Student: What is the target?

Tutor: An ABM domain-containing protein from a Desulfobacteraceae bacterium, possibly just one domain of it. The site spans a helix and the neighbouring strand edge.

Student: Here is the target sequence: MTVKILIKRQFKDGALKDAHEMLTQARINAMGFKGYISSETLSGCDNPNKVNVLSLWQNKEAWDLYAKSDVRKENENKYANVLENPTEYETFILGMQM

And the starting design, a 66-residue minibinder: QDELEEIFDRFAREMRNTIDEFDNFAESVDDEDDEEEIEYAEENLGKQFAAFGKNLFKLIREELEQ

Folding the sequences together gives this model.
Amino acid sequence: MTVKILIKRQFKDGALKDAHEMLTQARINAMGFKGYISSETLSGCDNPNKVNVLSLWQNKEAWDLYAKSDVRKENENKYANVLENPTEYETFILGMQM
Amino acid sequence: QDELEEIFDRFAREMRNTIDEFDNFAESVDDEDDEEEIEYAEENLGKQFAAFGKNLFKLIREELEQ
């Protein structure tokens, strides 16, 4: 069952160039993992430093393997100092559940 | 054949998303003196396209071989 992962980030003021680098590298890294489908980058309408990524994966297990990978952890660590707080995640499926 | 279509569909979705994101960014800086910001976004777009191409080639090759 496909899943959507909402990856929530709040960047510090003046860090949007680094944010571009971080998010570009994250997308490139994710493409190397089985089950990755696509991503969309979303900016807060009232706060450009609020940047979420909606990432689409074939299943939760595929996302979990990428999320635990060294390559993802290394990118998060490299850019940790330009975030106001650690990256947050919410996992969804398409449609309502019973 | 259906597998090749899925591969191209994923590639097209990723390209459309990244192009739309770039277009929105470029529109947001129209009134600012930020040529460096646009050039930087173009560089990041180029890196993403290079990665898309490498991934697409790898997936097509793997499908055609088995």

How are swaps judged?

Tutor: Each variant is compared with the baseline, the best design so far. Every structure and outcome is computed by prediction, not measured in an assay. Swaps always refer to the binder, which meets the site with two helices.

Student: What does R10H/Y40L do?

Tutor: It scores above the start and becomes the baseline. On the first helix, Arg10 only grazes the target, whereas His10 packs against target Ile37. On the second, Leu40 keeps Tyr40's contact with target Lys17 but gives up target His20 and Glu21. Those lost contacts seem dispensable, though neither swap can be credited alone.

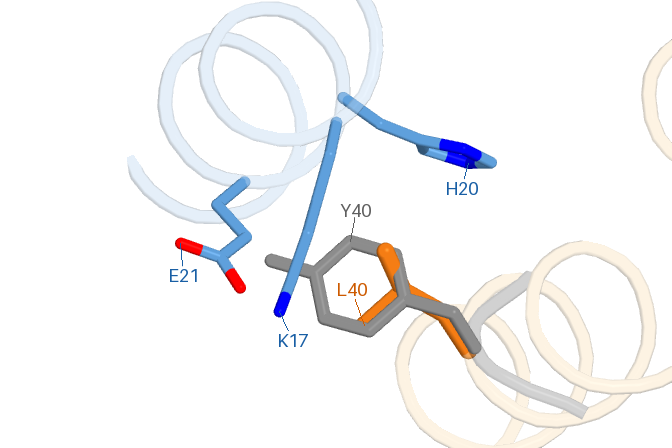
Y40L near target Lys17, His20 and Glu21, with the old side chain gray, the new one orange and target residues blue. In every panel, a dashed line is a polar contact in that particular model; only those that persist from model to model count as bonds in the text.

Student: And R13L/E21D?

Tutor: It ranks far lower, with no reliable binding pose. In the baseline, Arg13 rests on target Ser38 and Leu56, while binder Glu21 forms a salt bridge with target Arg27 and hydrogen-bonds to the backbone of target Thr41. The shorter aspartate may not span both, but either swap could be responsible.

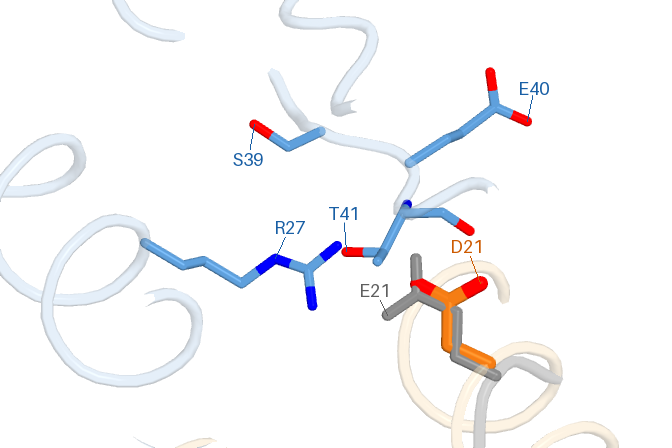
E21D, overlaid on the baseline pose, near target Arg27 and Thr41.

Student: What about N44G?

Tutor: Predicted affinity falls sharply. Asn44, on the second helix, packs against target His20 and Thr24; glycine hardly reaches Thr24. Contacts gained elsewhere do not compensate. Removing the side chain probably leaves a gap, and glycine also tends to destabilize helices.

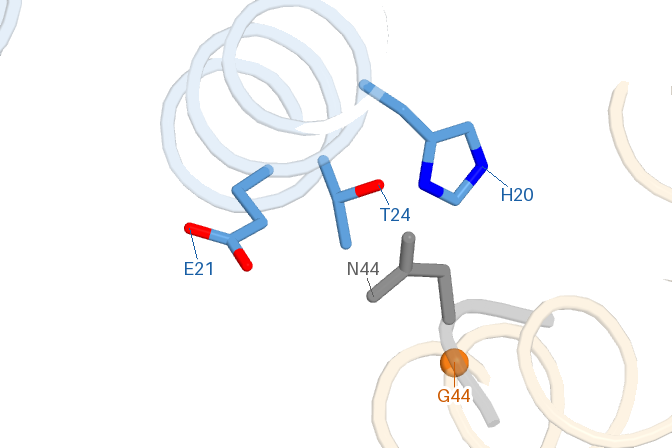
N44G near target His20, Glu21 and Thr24.

Student: How does H10S/E21L fare?

Tutor: It underperforms in silico. Ser10 only brushes target Ile37, and Leu21 still touches target Thr41 but can make neither the salt bridge nor the hydrogen bond. The pose shifts, and binder Asn17 trades the backbone of target Ser39 for target Arg27.

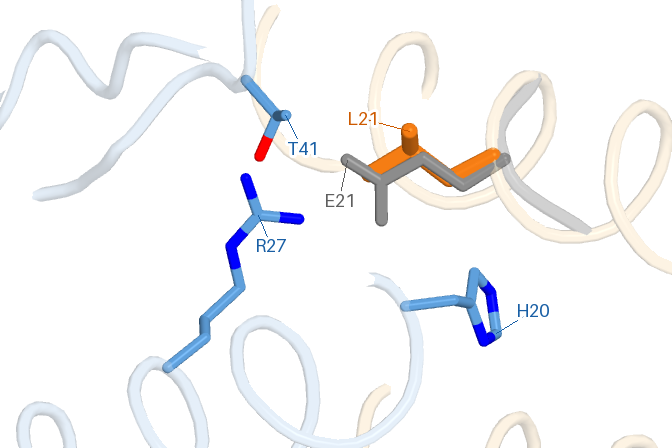
E21L, with the old binder overlaid on the new pose, near target His20, Arg27 and Thr41.

Student: Q48N/K58V?

Tutor: That scores far below the baseline, and its placement is uncertain. Gln48 packs on target Thr24 and hydrogen-bonds to target Arg27, while Lys58 merely skims target Gly32. I suspect the shorter amide at 48 falls short, but the swaps are not separated.

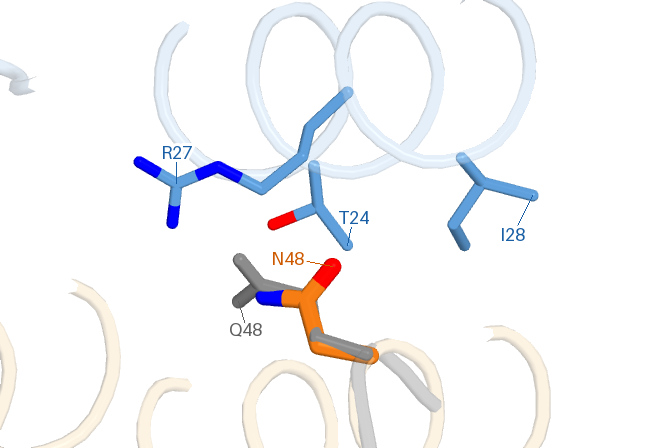
Q48N near target Thr24, Arg27 and Ile28.

Student: What happens with R13W/F52W?

Tutor: The pair is predicted to be strongly deleterious. Trp13 makes only glancing contact with target Ser38 and Leu56, where arginine packs. Trp52 keeps target Met31 but loses Phe52's contact with target Arg27. The bulky rings may fit poorly at one or both positions.

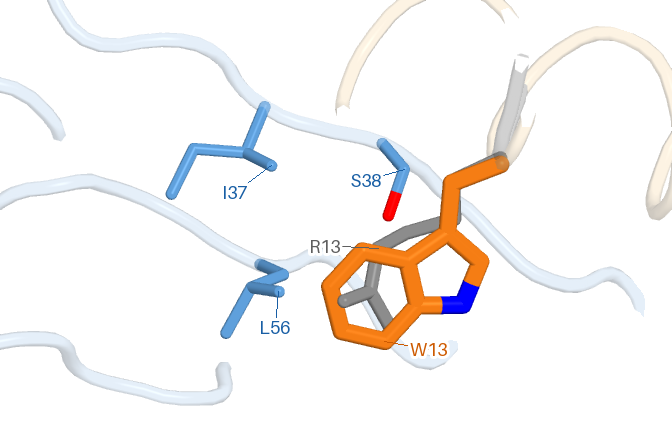
R13W near target Ile37, Ser38 and Leu56.

Student: And N44S?

Tutor: It ranks lower. Serine loses target Thr24 and scarcely touches target His20. Together with glycine, this suggests that position 44 needs enough side chain to reach the target helix.

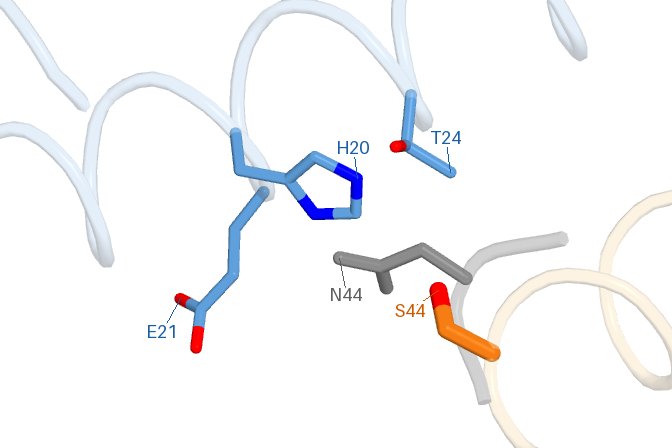
N44S near target His20, Glu21 and Thr24.

Student: What about T18V/N44L?

Tutor: Predicted affinity rises, so both swaps carry forward. Val18 packs on target Arg27, which threonine barely meets. Leu44 keeps target His20 and Thr24 and adds target Glu21, while binder Lys47 gains contacts with target Gln25 and Ile28. Polar residues have carbon-rich surfaces too, and nonpolar side chains plausibly cover them well, though the credit is shared.

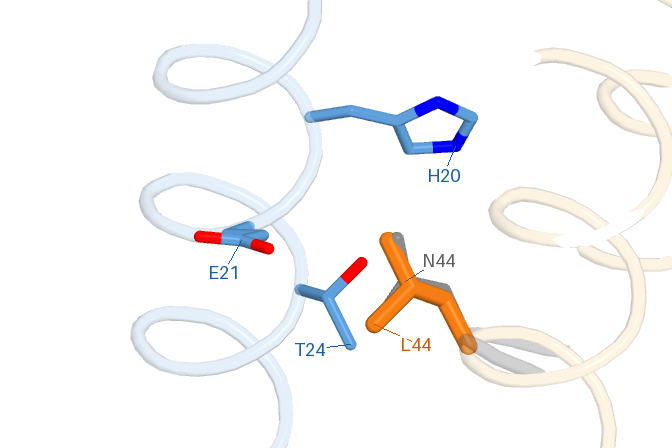
N44L near target His20, Glu21 and Thr24.

Student: How does E21M/A51V do?

Tutor: It scores far below the new baseline. Met21 packs against target His20 and Thr41 without glutamate's polar bonds. Val51 sits on target Met31, where alanine sits on target Ile28. The binder shifts, losing Asn17's hydrogen bond to the strand and Glu36's salt bridge with target Lys17.

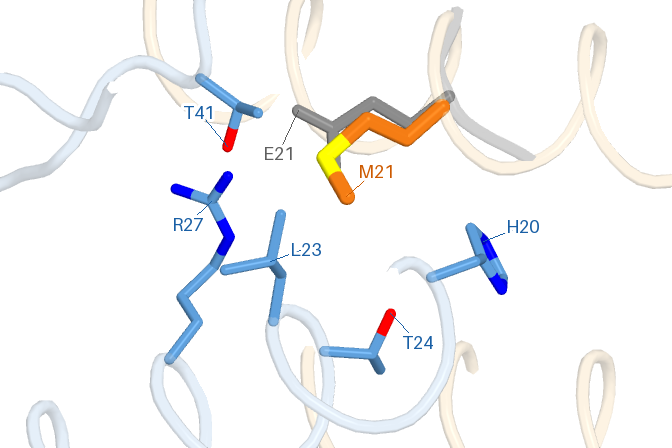
E21M, with the old binder overlaid on the new pose, near target His20, Arg27 and Thr41.

Student: E21L/E36R?

Tutor: Predicted affinity drops steeply, and no dependable pose emerges. The swaps remove the acids that pair with target Arg27 and Lys17, respectively. Arg36 may also repel that lysine.

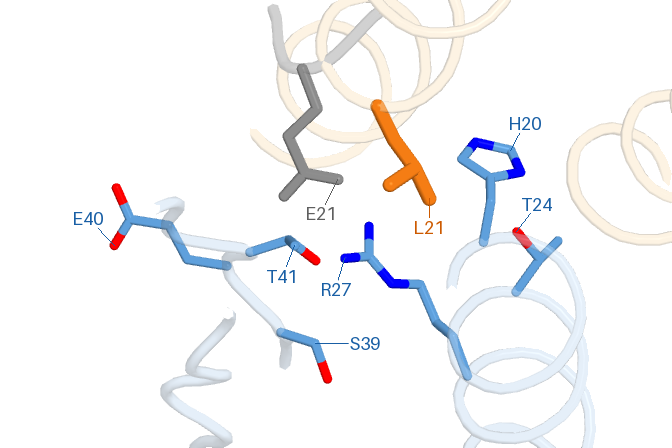
E21L near target Arg27, Ser39, Glu40 and Thr41.

Student: And E36I/L40D?

Tutor: It underperforms the baseline in silico. Ile36 makes no lasting contact, and Asp40 takes over the salt bridge with target Lys17 in place of leucine's packing. Charge pairing thus survives, but apparently does not make up for the original arrangement of a nonpolar contact beside an acid.

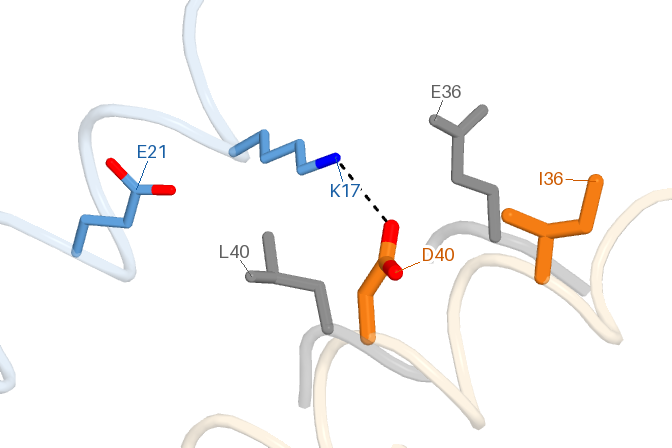
E36I/L40D near target Lys17 and Glu21.

Student: What does R13L/E21Y give?

Tutor: A variant that ranks far lower and has no trustworthy pose. Tyrosine removes the charge facing target Arg27, while leucine replaces the arginine lying on target Ser38 and Leu56. This pair cannot tell us which matters.

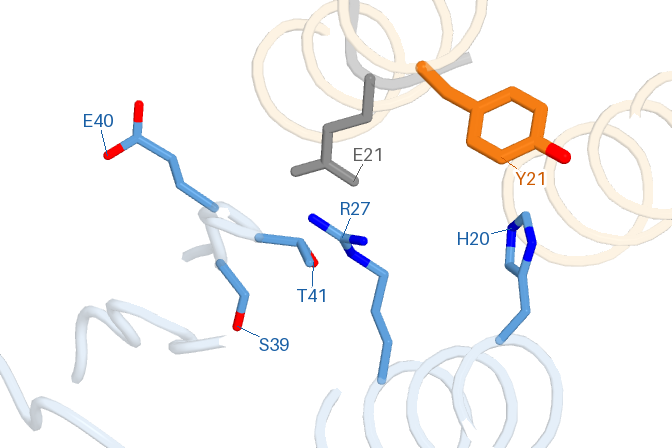
E21Y, overlaid on the baseline pose, near target His20, Arg27 and Thr41.

Student: And E21Y alone?

Tutor: It is predicted to be strongly deleterious too. Tyr21 packs on target His20 and Thr41 and hydrogen-bonds to the target helix at His20 and Thr24. However, the pose shifts, and both binder Glu21 and Glu14 lose their salt bridges with target Arg27. Glu21 seems to hold the binder in register.

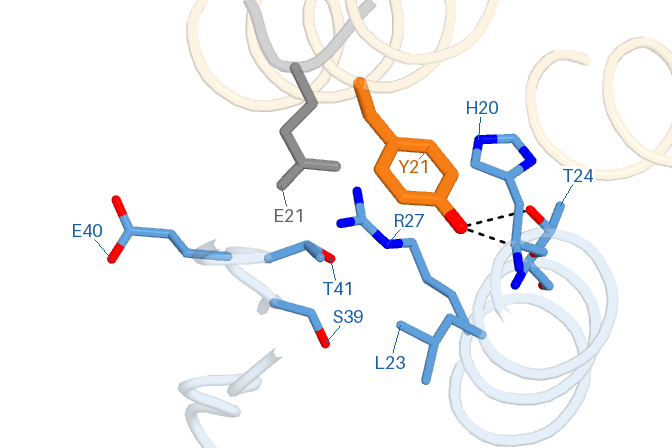
E21Y near target His20, Thr24, Arg27 and Thr41.

Student: How about H10V?

Tutor: It scores below the baseline. Valine packs on target Ile37 just as histidine does, so the contacts do not explain the drop.

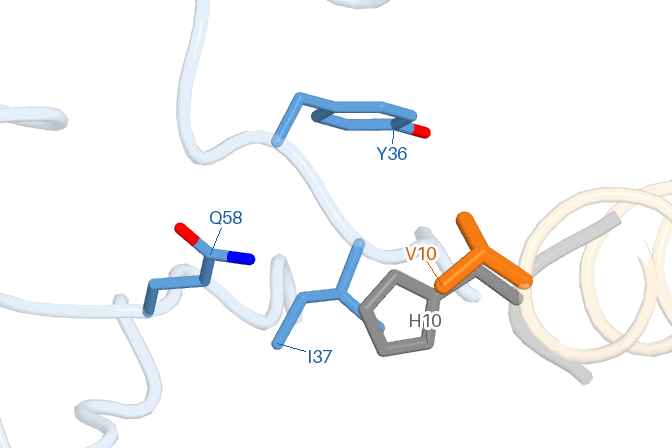
H10V near target Tyr36, Ile37 and Gln58.

Student: What does R13L do by itself?

Tutor: It outperforms the baseline in silico and is kept. Leu13 stays on target Ser38 and lets go of target Leu56. No contact is gained, so the reason is unclear; perhaps a compact, helix-favoring side chain suits this spot. The result points to position 21 as the likely problem in the earlier pairs containing R13L.

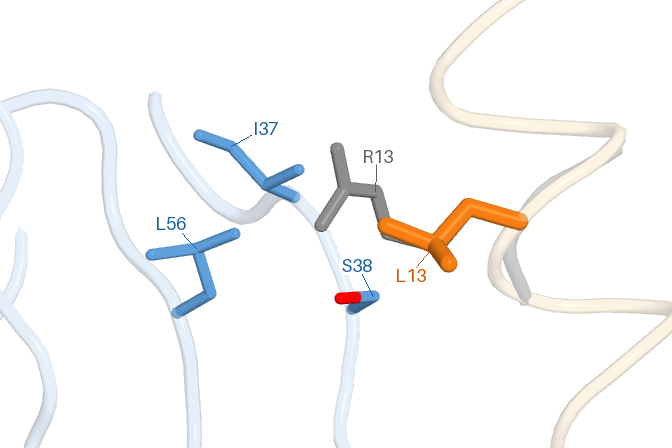
R13L near target Ile37, Ser38 and Leu56.

Student: And E37L?

Tutor: Predicted affinity falls. Binder Glu37 only grazes target Lys17, whereas leucine packs on both target Leu16 and Lys17. Extra contact is not enough here, possibly because it costs a negative charge near that lysine.

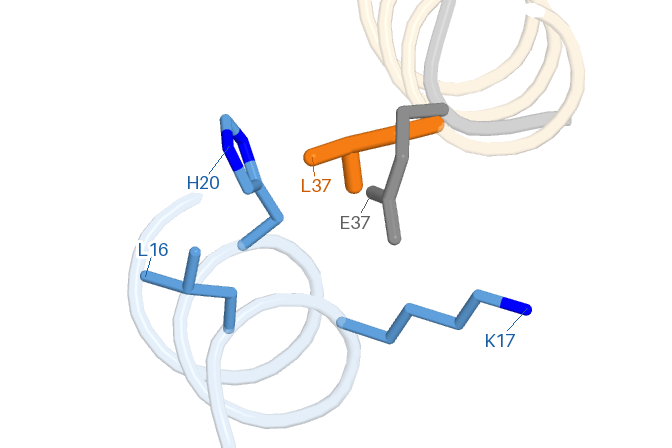
E37L near target Leu16, Lys17 and His20.

Student: What about D20R/E21D?

Tutor: It ranks lower. Asp20 has no stable contact, and Arg20 just brushes target Glu40. Asp21 retains the salt bridge with target Arg27 but loses both the packing and the backbone hydrogen bond at target Thr41. That suggests glutamate's length matters as well as its charge, although D20R may contribute.

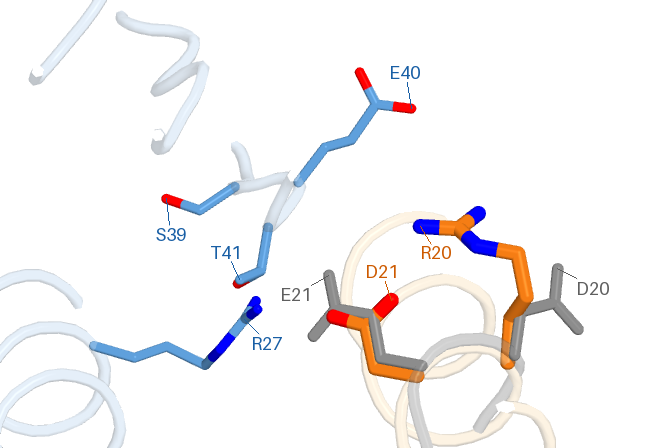
D20R/E21D near target Arg27, Glu40 and Thr41.

Student: And L45F/F52V?

Tutor: The pair is predicted to be beneficial and becomes the baseline. Phe45 reaches target His20, where leucine makes no steady contact, and the smaller Val52 still packs on target Met31. Binder Glu14 also gains Met31, and binder Glu37 forms a salt bridge with target Lys17. The new ring and the trimmed bulk may both help; neither is tested alone.

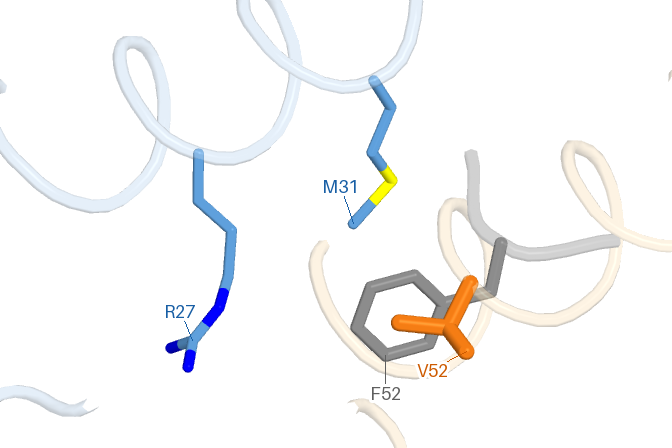
F52V near target Arg27 and Met31.

Student: Which design is best overall?

Tutor: That one, which carries R10H/R13L/T18V/Y40L/N44L/L45F/F52V. It ranks far above the start, with a confidently predicted interface.

Its sequence is: QDELEEIFDHFALEMRNVIDEFDNFAESVDDEDDEEEIELAEELFGKQFAAVGKNLFKLIREELEQ

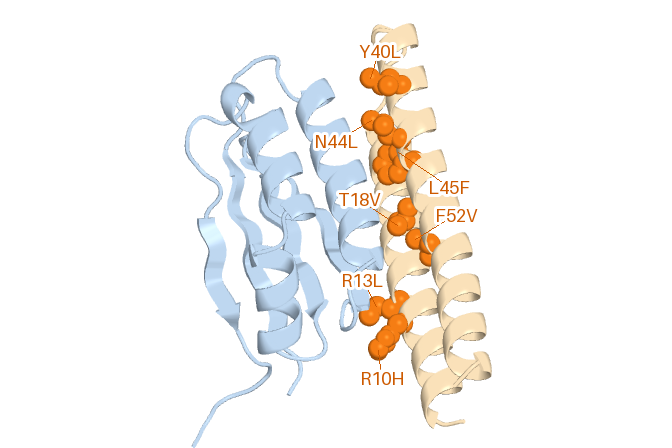
The final complex, with the target pale blue, the binder pale orange and side chains that differ from the start as orange spheres.

Student: So what does this target want from a binder?

Tutor: The predictions favor a polar core around target Arg27. Binder Glu14 and Glu21 form salt bridges with it, and Gln48 adds a hydrogen bond. Binder Glu14, Asn17 and Glu21 also hydrogen-bond to the strand backbone at target Ser39 and Thr41. Glutamate at 21 has the clearest support, since every variant replacing it ranks lower.

Around that core, they favor well-fitted packing: His10 on target Ile37, Leu13 on target Ser38, Val18 on target Arg27, Leu44 and Phe45 by target His20, and the small Ala51 and Val52 on target Met31. Target Lys17 is best met by Leu40 with acids nearby at binder positions 36 and 37. Several of these preferences come from paired swaps and are less certain.

They disfavor neutral residues at 21, glycine or serine at 44, valine at 10, losing the acids near target Lys17, and tryptophans placed together at 13 and 52. Added contacts are not expected to help when they displace the polar anchors.